# Mutations in a minibinder against UPF0102 protein SAMN04489834_1641

The target was the UPF0102 protein SAMN04489834_1641 from Actinomycetes.

Target sequence: MAERDVPLGGRGNQRRDNQRLGNQWLGRYGEQQAVRYLESTGYRVLERNWRCRQGEIDVVAEQRGQLVFVEVKTRTSDAFGHPFEAITAAKLRRMHVLARLWCAAHPGITGPVRLDVIGVLAPGGSLPRIEHLEGVHA

Starting binder sequence: MKPFEEVAADIRALIEELRNFKFRFRGRTHEVIIKQAFIRKKGDKVHVTLVLKIQDNKGEFKPYLMNFLVKDKDEFRRKLKRRLEEVFA

Structure prediction before any mutation:
Amino acid sequence: MAERDVPLGGRGNQRRDNQRLGNQWLGRYGEQQAVRYLESTGYRVLERNWRCRQGEIDVVAEQRGQLVFVEVKTRTSDAFGHPFEAITAAKLRRMHVLARLWCAAHPGITGPVRLDVIGVLAPGGSLPRIEHLEGVHA
Amino acid sequence: MKPFEEVAADIRALIEELRNFKFRFRGRTHEVIIKQAFIRKKGDKVHVTLVLKIQDNKGEFKPYLMNFLVKDKDEFRRKLKRRLEEVFA
Repeated sequence: MAERDVPLGGRGNQRRDNQRLGNQWLGRYGEQQAVRYLESTGYRVLERNWRCRQGEIDVVAEQRGQLVFVEVKTRTSDAFGHPFEAITAAKLRRMHVLARLWCAAHPGITGPVRLDVIGVLAPGGSLPRIEHLEGVHA
Repeated sequence: MKPFEEVAADIRALIEELRNFKFRFRGRTHEVIIKQAFIRKKGDKVHVTLVLKIQDNKGEFKPYLMNFLVKDKDEFRRKLKRRLEEVFA
């Protein structure tokens, strides 16, 4: 006989908190998949979620002497559009500004700067699909 | 007012015609290659995402990501032309 227990804690609050945590976890899951992909394809990840007054950089990595600044976008289905849909020209210009600010904050680390975008389609319960655009311009 | 499916088909057909084309701007000609296109409904408009490679003044191809929100293929064509001009402005 299948049983049903009352969950620990308030069911309503638990569901709402789980939904908010689920959205946060989707972003973290996507970033984690992007980092695993980068490391498996020859990148060295230097930093994650770097923040300053002007914004945030999702991943900073190095590949063959290049400093690579990565924006990660994650979706659970195509119904919300392709992950790259959220990457506007204005976002790419902001990424250039943030990359310069990161470099100013890390003067001992130098190299040519490159902007990358990683799209993660994570349908749940199966392997995510990774799309990687290297050196993207606005 | 055209339905989304008709507008999307029009834009898809235009993108197929433009898979590899030459763009002339300020006395120079640049090869443009559309590598991928994603089209979806967004409200009463159509969102188009393009992954492109565009030949620069040195002859090298650079990757670009462009997003457009348009009512029809004519607006898409005008916005694509404007964005390409901005690349070399």

All structures and effects on binding were computed rather than measured, with each verdict reflecting how a structure prediction model judged the interface.

## F to Q at position 38, H to Y at position 47

Changing the binder's F to Q at position 38 and H to Y at position 47 gave a large predicted loss against the starting design, which remained the reference. On strand 2, Q38 lay against target H82 as F38 had; on strand 3, Y47 met target E85 as H47 had. With the partners unchanged, the contacts did not explain the loss.

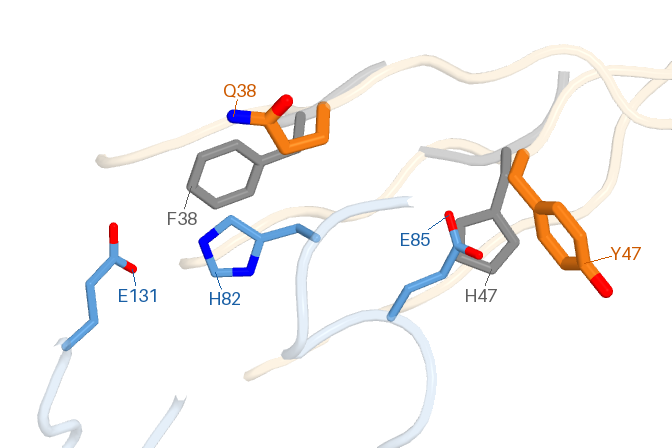
F to Q at position 38 and H to Y at position 47, with old side chains in gray, new ones in orange, and target H82, E85 and E131 in blue. The close-ups each come from a single predicted structure, whose polar contacts are dashed; the description keeps to bonds found in a majority of the models.

## R to P at position 40, R to F at position 83

With R to P at position 40 and R to F at position 83, predicted affinity fell sharply. In the reference, binder R40 on strand 2 touched target G81 and formed a salt bridge with E85, while binder R83 on helix 2 only grazed target A89 and A138. The mutant could not be placed reliably on the target. Proline removes the charge and fits poorly in strands, making it the likelier culprit, though it was not tested alone.

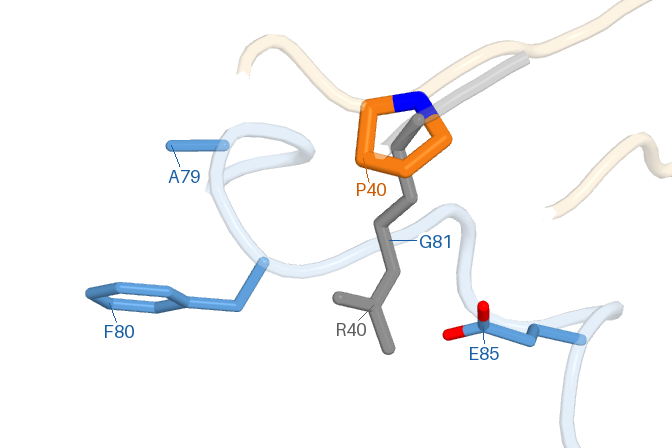
R to P at position 40, with target A79, F80, G81 and E85.

## F to M at position 38, Y to N at position 64, N to E at position 67

Combining F to M at position 38, Y to N at position 64 and N to E at position 67 was predicted to be severely damaging. No dependable pose emerged, leaving only the old contacts as evidence. Binder F38 had rested on target H82, and binder Y64 on target H137 and A138. Binder N67 had hydrogen-bonded to the backbone of target F84 and I87. Glutamate cannot donate such bonds and would bring negative charge beside target E85, which may have compounded the removal of the aromatic rings.

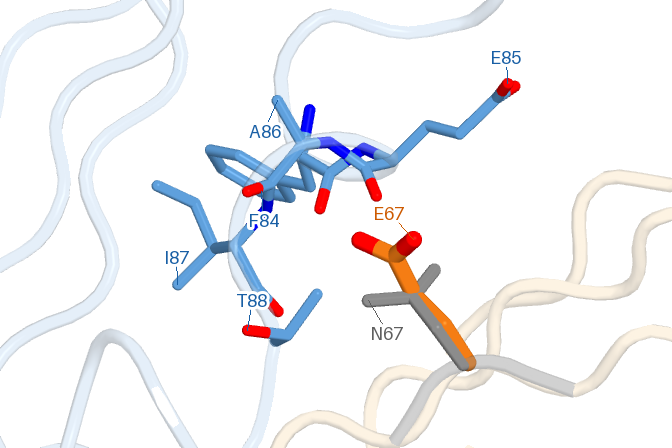
N to E at position 67, laid onto the reference pose beside target F84, E85 and I87.

## L to I at position 65

Mutating L to I at position 65 raised predicted affinity, and this mutant became the reference. Binder L65, on strand 4, had sat against a hydrophobic patch formed by target F84, I87 and L133. Isoleucine kept those partners and also reached V117 and V136, while binder N67 added a hydrogen bond to the backbone of target E85. A fuller fit to the patch, perhaps helped by isoleucine's preference for strands, plausibly explained the gain in this background.

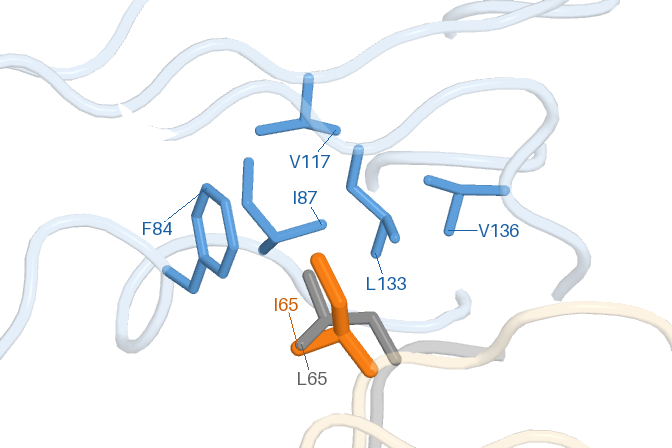
L to I at position 65, among target F84, I87, V117, L133 and V136.

## N to Y at position 67

Predicted affinity was much lower after N to Y at position 67. The binder's asparagine, on strand 4, had hydrogen-bonded to the backbone of target F84, E85 and I87. Tyrosine instead bonded to and leaned on I87 and T88. Nearby contacts shifted too, with binder T49 moving from target F84 to E85. The long side chain may have been too bulky to sit well against this stretch of backbone.

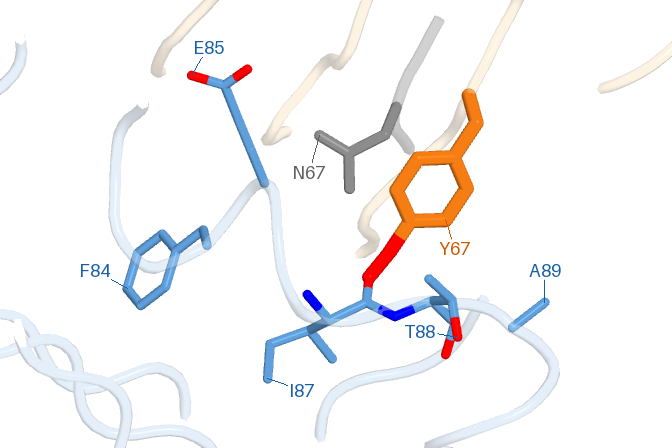
N to Y at position 67, with target F84, E85, I87 and T88.

## K to R at position 42, I to F at position 65

A large predicted loss followed K to R at position 42 and I to F at position 65. Binder K42, on strand 2, had only brushed target E85 in the reference, and arginine found no lasting partner. Binder F65 kept the isoleucine's contacts, reached target L92 and made a main-chain hydrogen bond with H137. However, binder R40, H47 and T49 lost their packing against target G81, E85 and F84, respectively. The ring may have displaced the sheet, but the contacts gave no clear explanation.

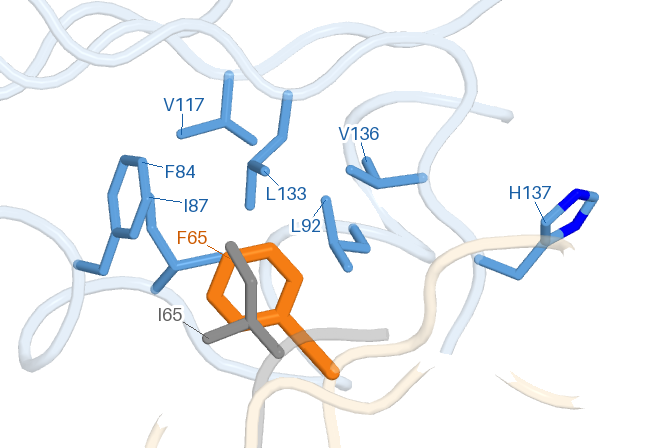
I to F at position 65, with target F84, I87, L92, L133 and H137.

## I to L at position 65, M to N at position 66, N to H at position 67

Together, I to L at position 65, M to N at position 66 and N to H at position 67 were predicted to be advantageous, and all were carried into the new reference. The restored binder L65 covered less of the patch, just target F84 and I87, but its backbone bonded to that of H137. Binder N66 grazed target A138, where methionine had made no stable contact. Binder H67 lay against target E85 and I87 and kept the bond to the I87 backbone.

Elsewhere, binder Q36 gained a hydrogen bond to target E131, and binder F38 and T49 reached target E85. Those shifts had also appeared in the Y67 mutant, so they could not alone explain the gain, and no single mutation could be credited.

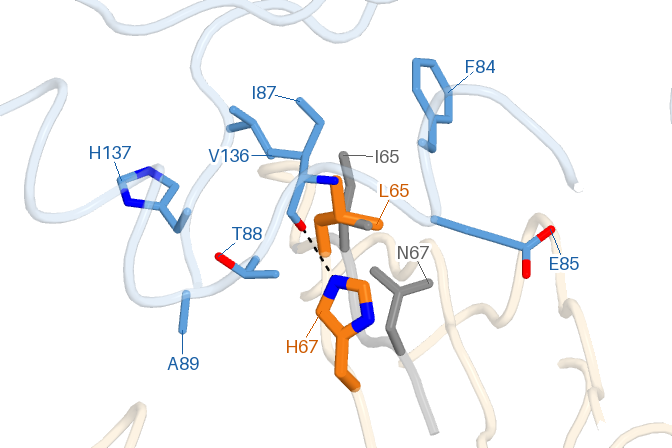
I to L at position 65 and N to H at position 67, with target F84, E85, I87 and H137.

## V to L at position 51, P to W at position 63, H to K at position 67

The mutant with V to L at position 51, P to W at position 63 and H to K at position 67 had lower predicted affinity. Binder L51, on strand 3, kept valine's partners, target F84 and L133. Binder W63 traded target G135 for L133, E134 and V136 while retaining the main-chain bond to H137. Binder K67 bonded to the backbone of target E85 and touched T88, but let go of I87. Losing that hold may have outweighed the tryptophan's added packing.

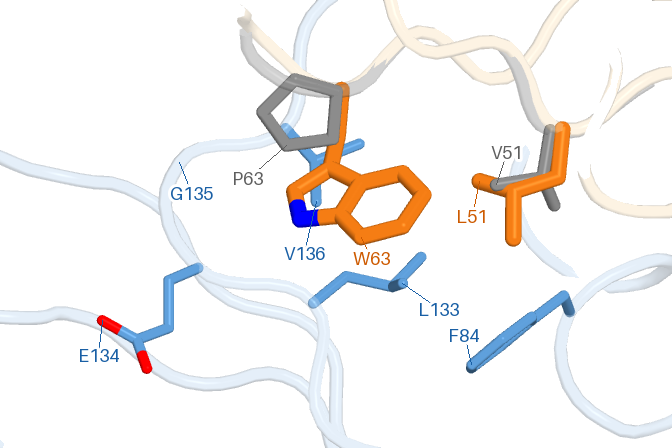
P to W at position 63 and V to L at position 51, with target F84, L133, E134 and V136.

## R to F at position 40, K to M at position 62, Y to L at position 64

Introducing R to F at position 40, K to M at position 62 and Y to L at position 64 made predicted affinity fall steeply. The mutant's position on the target was uncertain. Phenylalanine could not replace the salt bridge from binder R40 to target E85, and leucine removed the ring that had met target H137. Either seemed a likelier cause than losing binder K62, which had hardly reached H137.

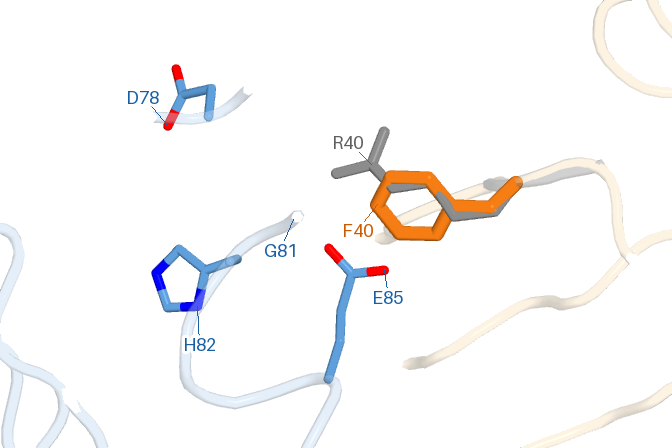
R to F at position 40, overlaid on the reference pose near target D78, G81, H82 and E85.

## H to K at position 47

The mutation H to K at position 47 was predicted to be tolerated, with no clear change, and was not kept. By this stage binder H47 had no persistent target contact, and lysine only skimmed target E85. The added positive charge was apparently too peripheral to matter.

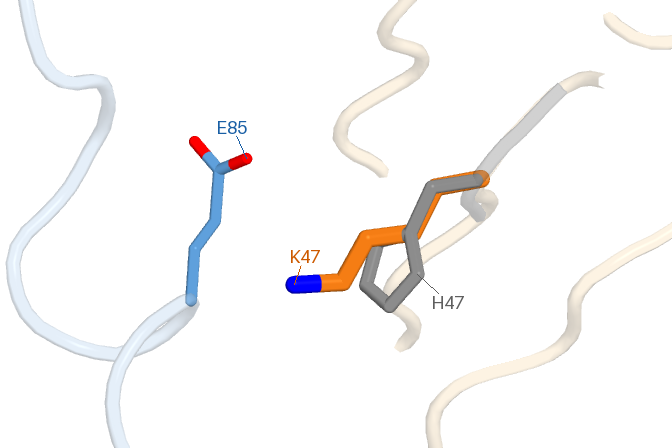
H to K at position 47, with target E85.

## R to Y at position 40, P to V at position 63, Y to Q at position 64

For R to Y at position 40, P to V at position 63 and Y to Q at position 64, the result was a large predicted loss. No trustworthy complex was obtained. The mutations removed the binder's charge facing target E85, its proline against target G135 and its ring against target H137. Because positions 40 and 64 again changed together, their contributions could not be separated.

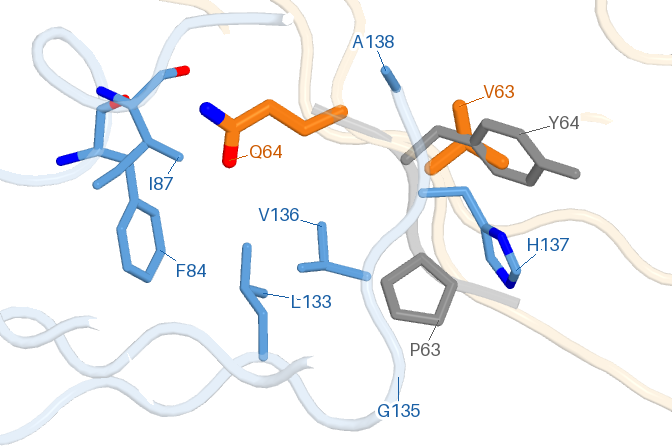
Y to Q at position 64 and P to V at position 63, laid onto the reference pose near target G135, V136, H137 and A138.

## E to R at position 86

Predicted affinity stayed about level with E to R at position 86, and the reference was retained. Neither side chain at this site on the binder's helix 2 engaged the target consistently, which probably explained why reversing the charge did so little.

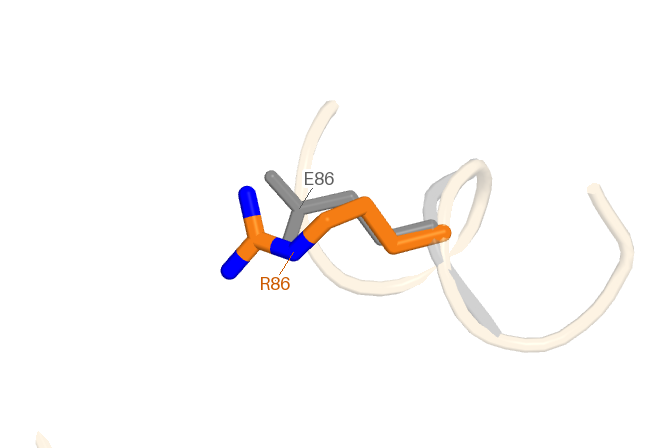
E to R at position 86, with no target residue near enough to be drawn.

## F to Y at position 38, L to I at position 65, H to N at position 67

The set of F to Y at position 38, L to I at position 65 and H to N at position 67 was predicted to be strongly damaging. Binder Y38 stayed on target H82 and gained a hydrogen bond to E131, but left E85. Binder R40 and T49 also stopped packing against that glutamate. Binder I65 added target L133 and V136, and binder N67 recovered its earlier backbone bonds. Since I65 and N67 had served together in a previous reference, suspicion fell partly on the new hydroxyl, though undoing the L65 and H67 pairing could also have been costly.

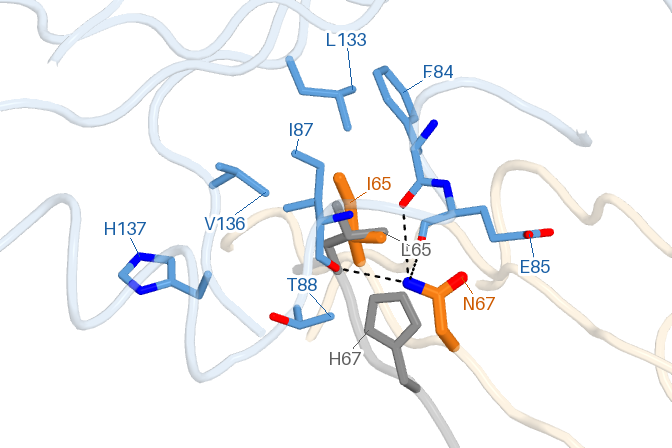
L to I at position 65 and H to N at position 67, with target F84, E85, I87, L133 and V136.

## R to H at position 40, K to N at position 62, Y to H at position 64

After R to H at position 40, K to N at position 62 and Y to H at position 64, predicted affinity was far lower. Binder H40 touched target F80 and G81, but offered E85 a hydrogen bond in place of the salt bridge. Binder N62 and H64 both met target H137, and H64 bonded to the backbone of target A138. Binder K42 took up a salt bridge with target E85, while binder F38 and T49 withdrew from it. A charge supplied from another position may not substitute for R40, although the loss of Y64 clouded that reading.

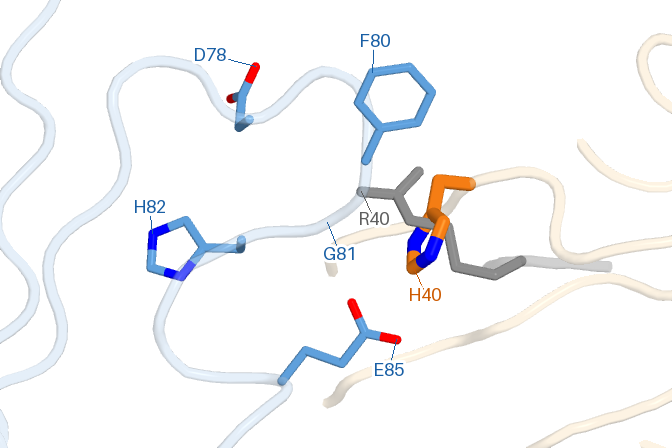
R to H at position 40, with target F80, G81 and E85.

## E to P at position 5, P to T at position 63

Pairing E to P at position 5 with P to T at position 63 produced a predicted gain, and both entered the reference. Binder position 5, on helix 1, had no stable target contact before or after. Binder T63 gave up proline's contact with target G135 but preserved the main-chain bond to H137. Binder F38, K62 and L65 gained packing against target F84, H137 and V136, respectively. Threonine suits a strand better than proline and may have let strand 4 settle along the target's tail, but neither mutation was tested alone.

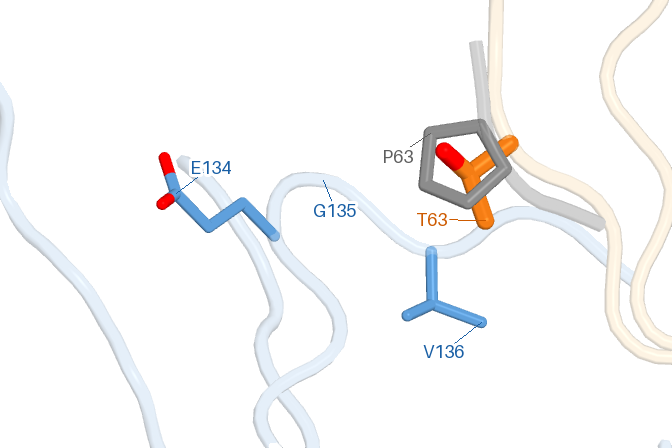
P to T at position 63, with target E134, G135 and V136.

## Q to V at position 36, F to H at position 38

Changing Q to V at position 36 and F to H at position 38 lowered predicted affinity greatly. On strand 2, binder V36 lost glutamine's hydrogen bond to target E131 and made only glancing contacts. Binder H38 stayed on target H82 but exchanged F84 and E85 for D78 and G81. Both the missing bond and the smaller, more polar ring could have contributed.

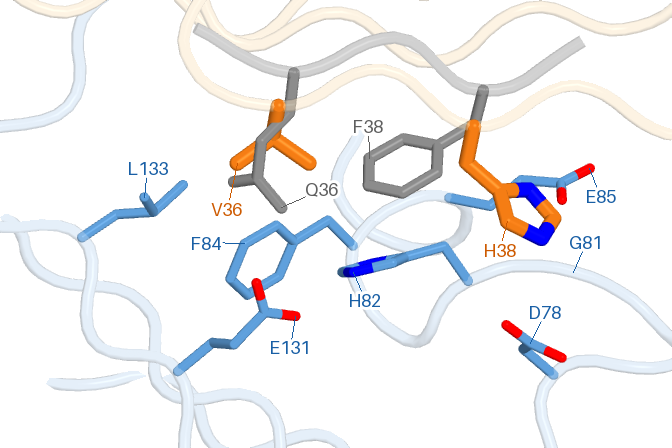
F to H at position 38 and Q to V at position 36, with target D78, G81, H82, F84, E85 and E131.

## The final design and what the predictions favored

The best design carried E to P at position 5, P to T at position 63, M to N at position 66 and N to H at position 67. Its predicted affinity was much higher than the starting design's, and its interface was modelled with confidence.

Final binder sequence: MKPFPEVAADIRALIEELRNFKFRFRGRTHEVIIKQAFIRKKGDKVHVTLVLKIQDNKGEFKTYLNHFLVKDKDEFRRKLKRRLEEVFA

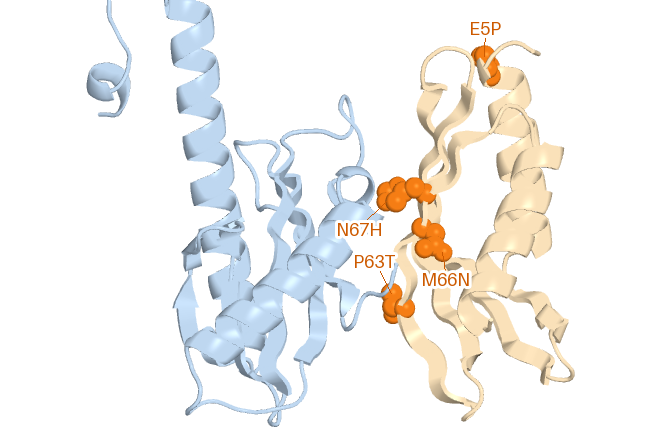
The whole final complex, with the target in pale blue, the binder in pale orange and side chains that differ from the start as orange spheres.

The predictions favored a binder whose strand 4 paired with the target's C-terminal tail. Binder T63 and L65 bonded through their backbones to target H137, with binder K62 and the aromatic Y64 resting against it. Position 65 suited a medium-sized aliphatic side chain facing target F84 and I87: isoleucine was preferred in the starting background, while the best design used leucine. Position 67 suited a compact hydrogen-bond donor, histidine or asparagine, that reached the backbone of target I87 while lying against E85.

On strand 2, the favored binder had glutamine at 36 for target E131, phenylalanine at 38 across target H82, F84 and E85, and arginine at 40 for the salt bridge to E85. Binder T49, V51 and R83 added contacts with target E85, L133 and A138, respectively.

The predictions argued against tyrosine at binder position 67 and, less directly, against charged residues there or phenylalanine at 65. Every mutant that replaced binder F38, R40 or Y64 suffered a large predicted loss, though always alongside other mutations. Added positive charge at 47 or 86 brought no clear benefit, and extra contacts from bulkier side chains were a poor guide to predicted affinity.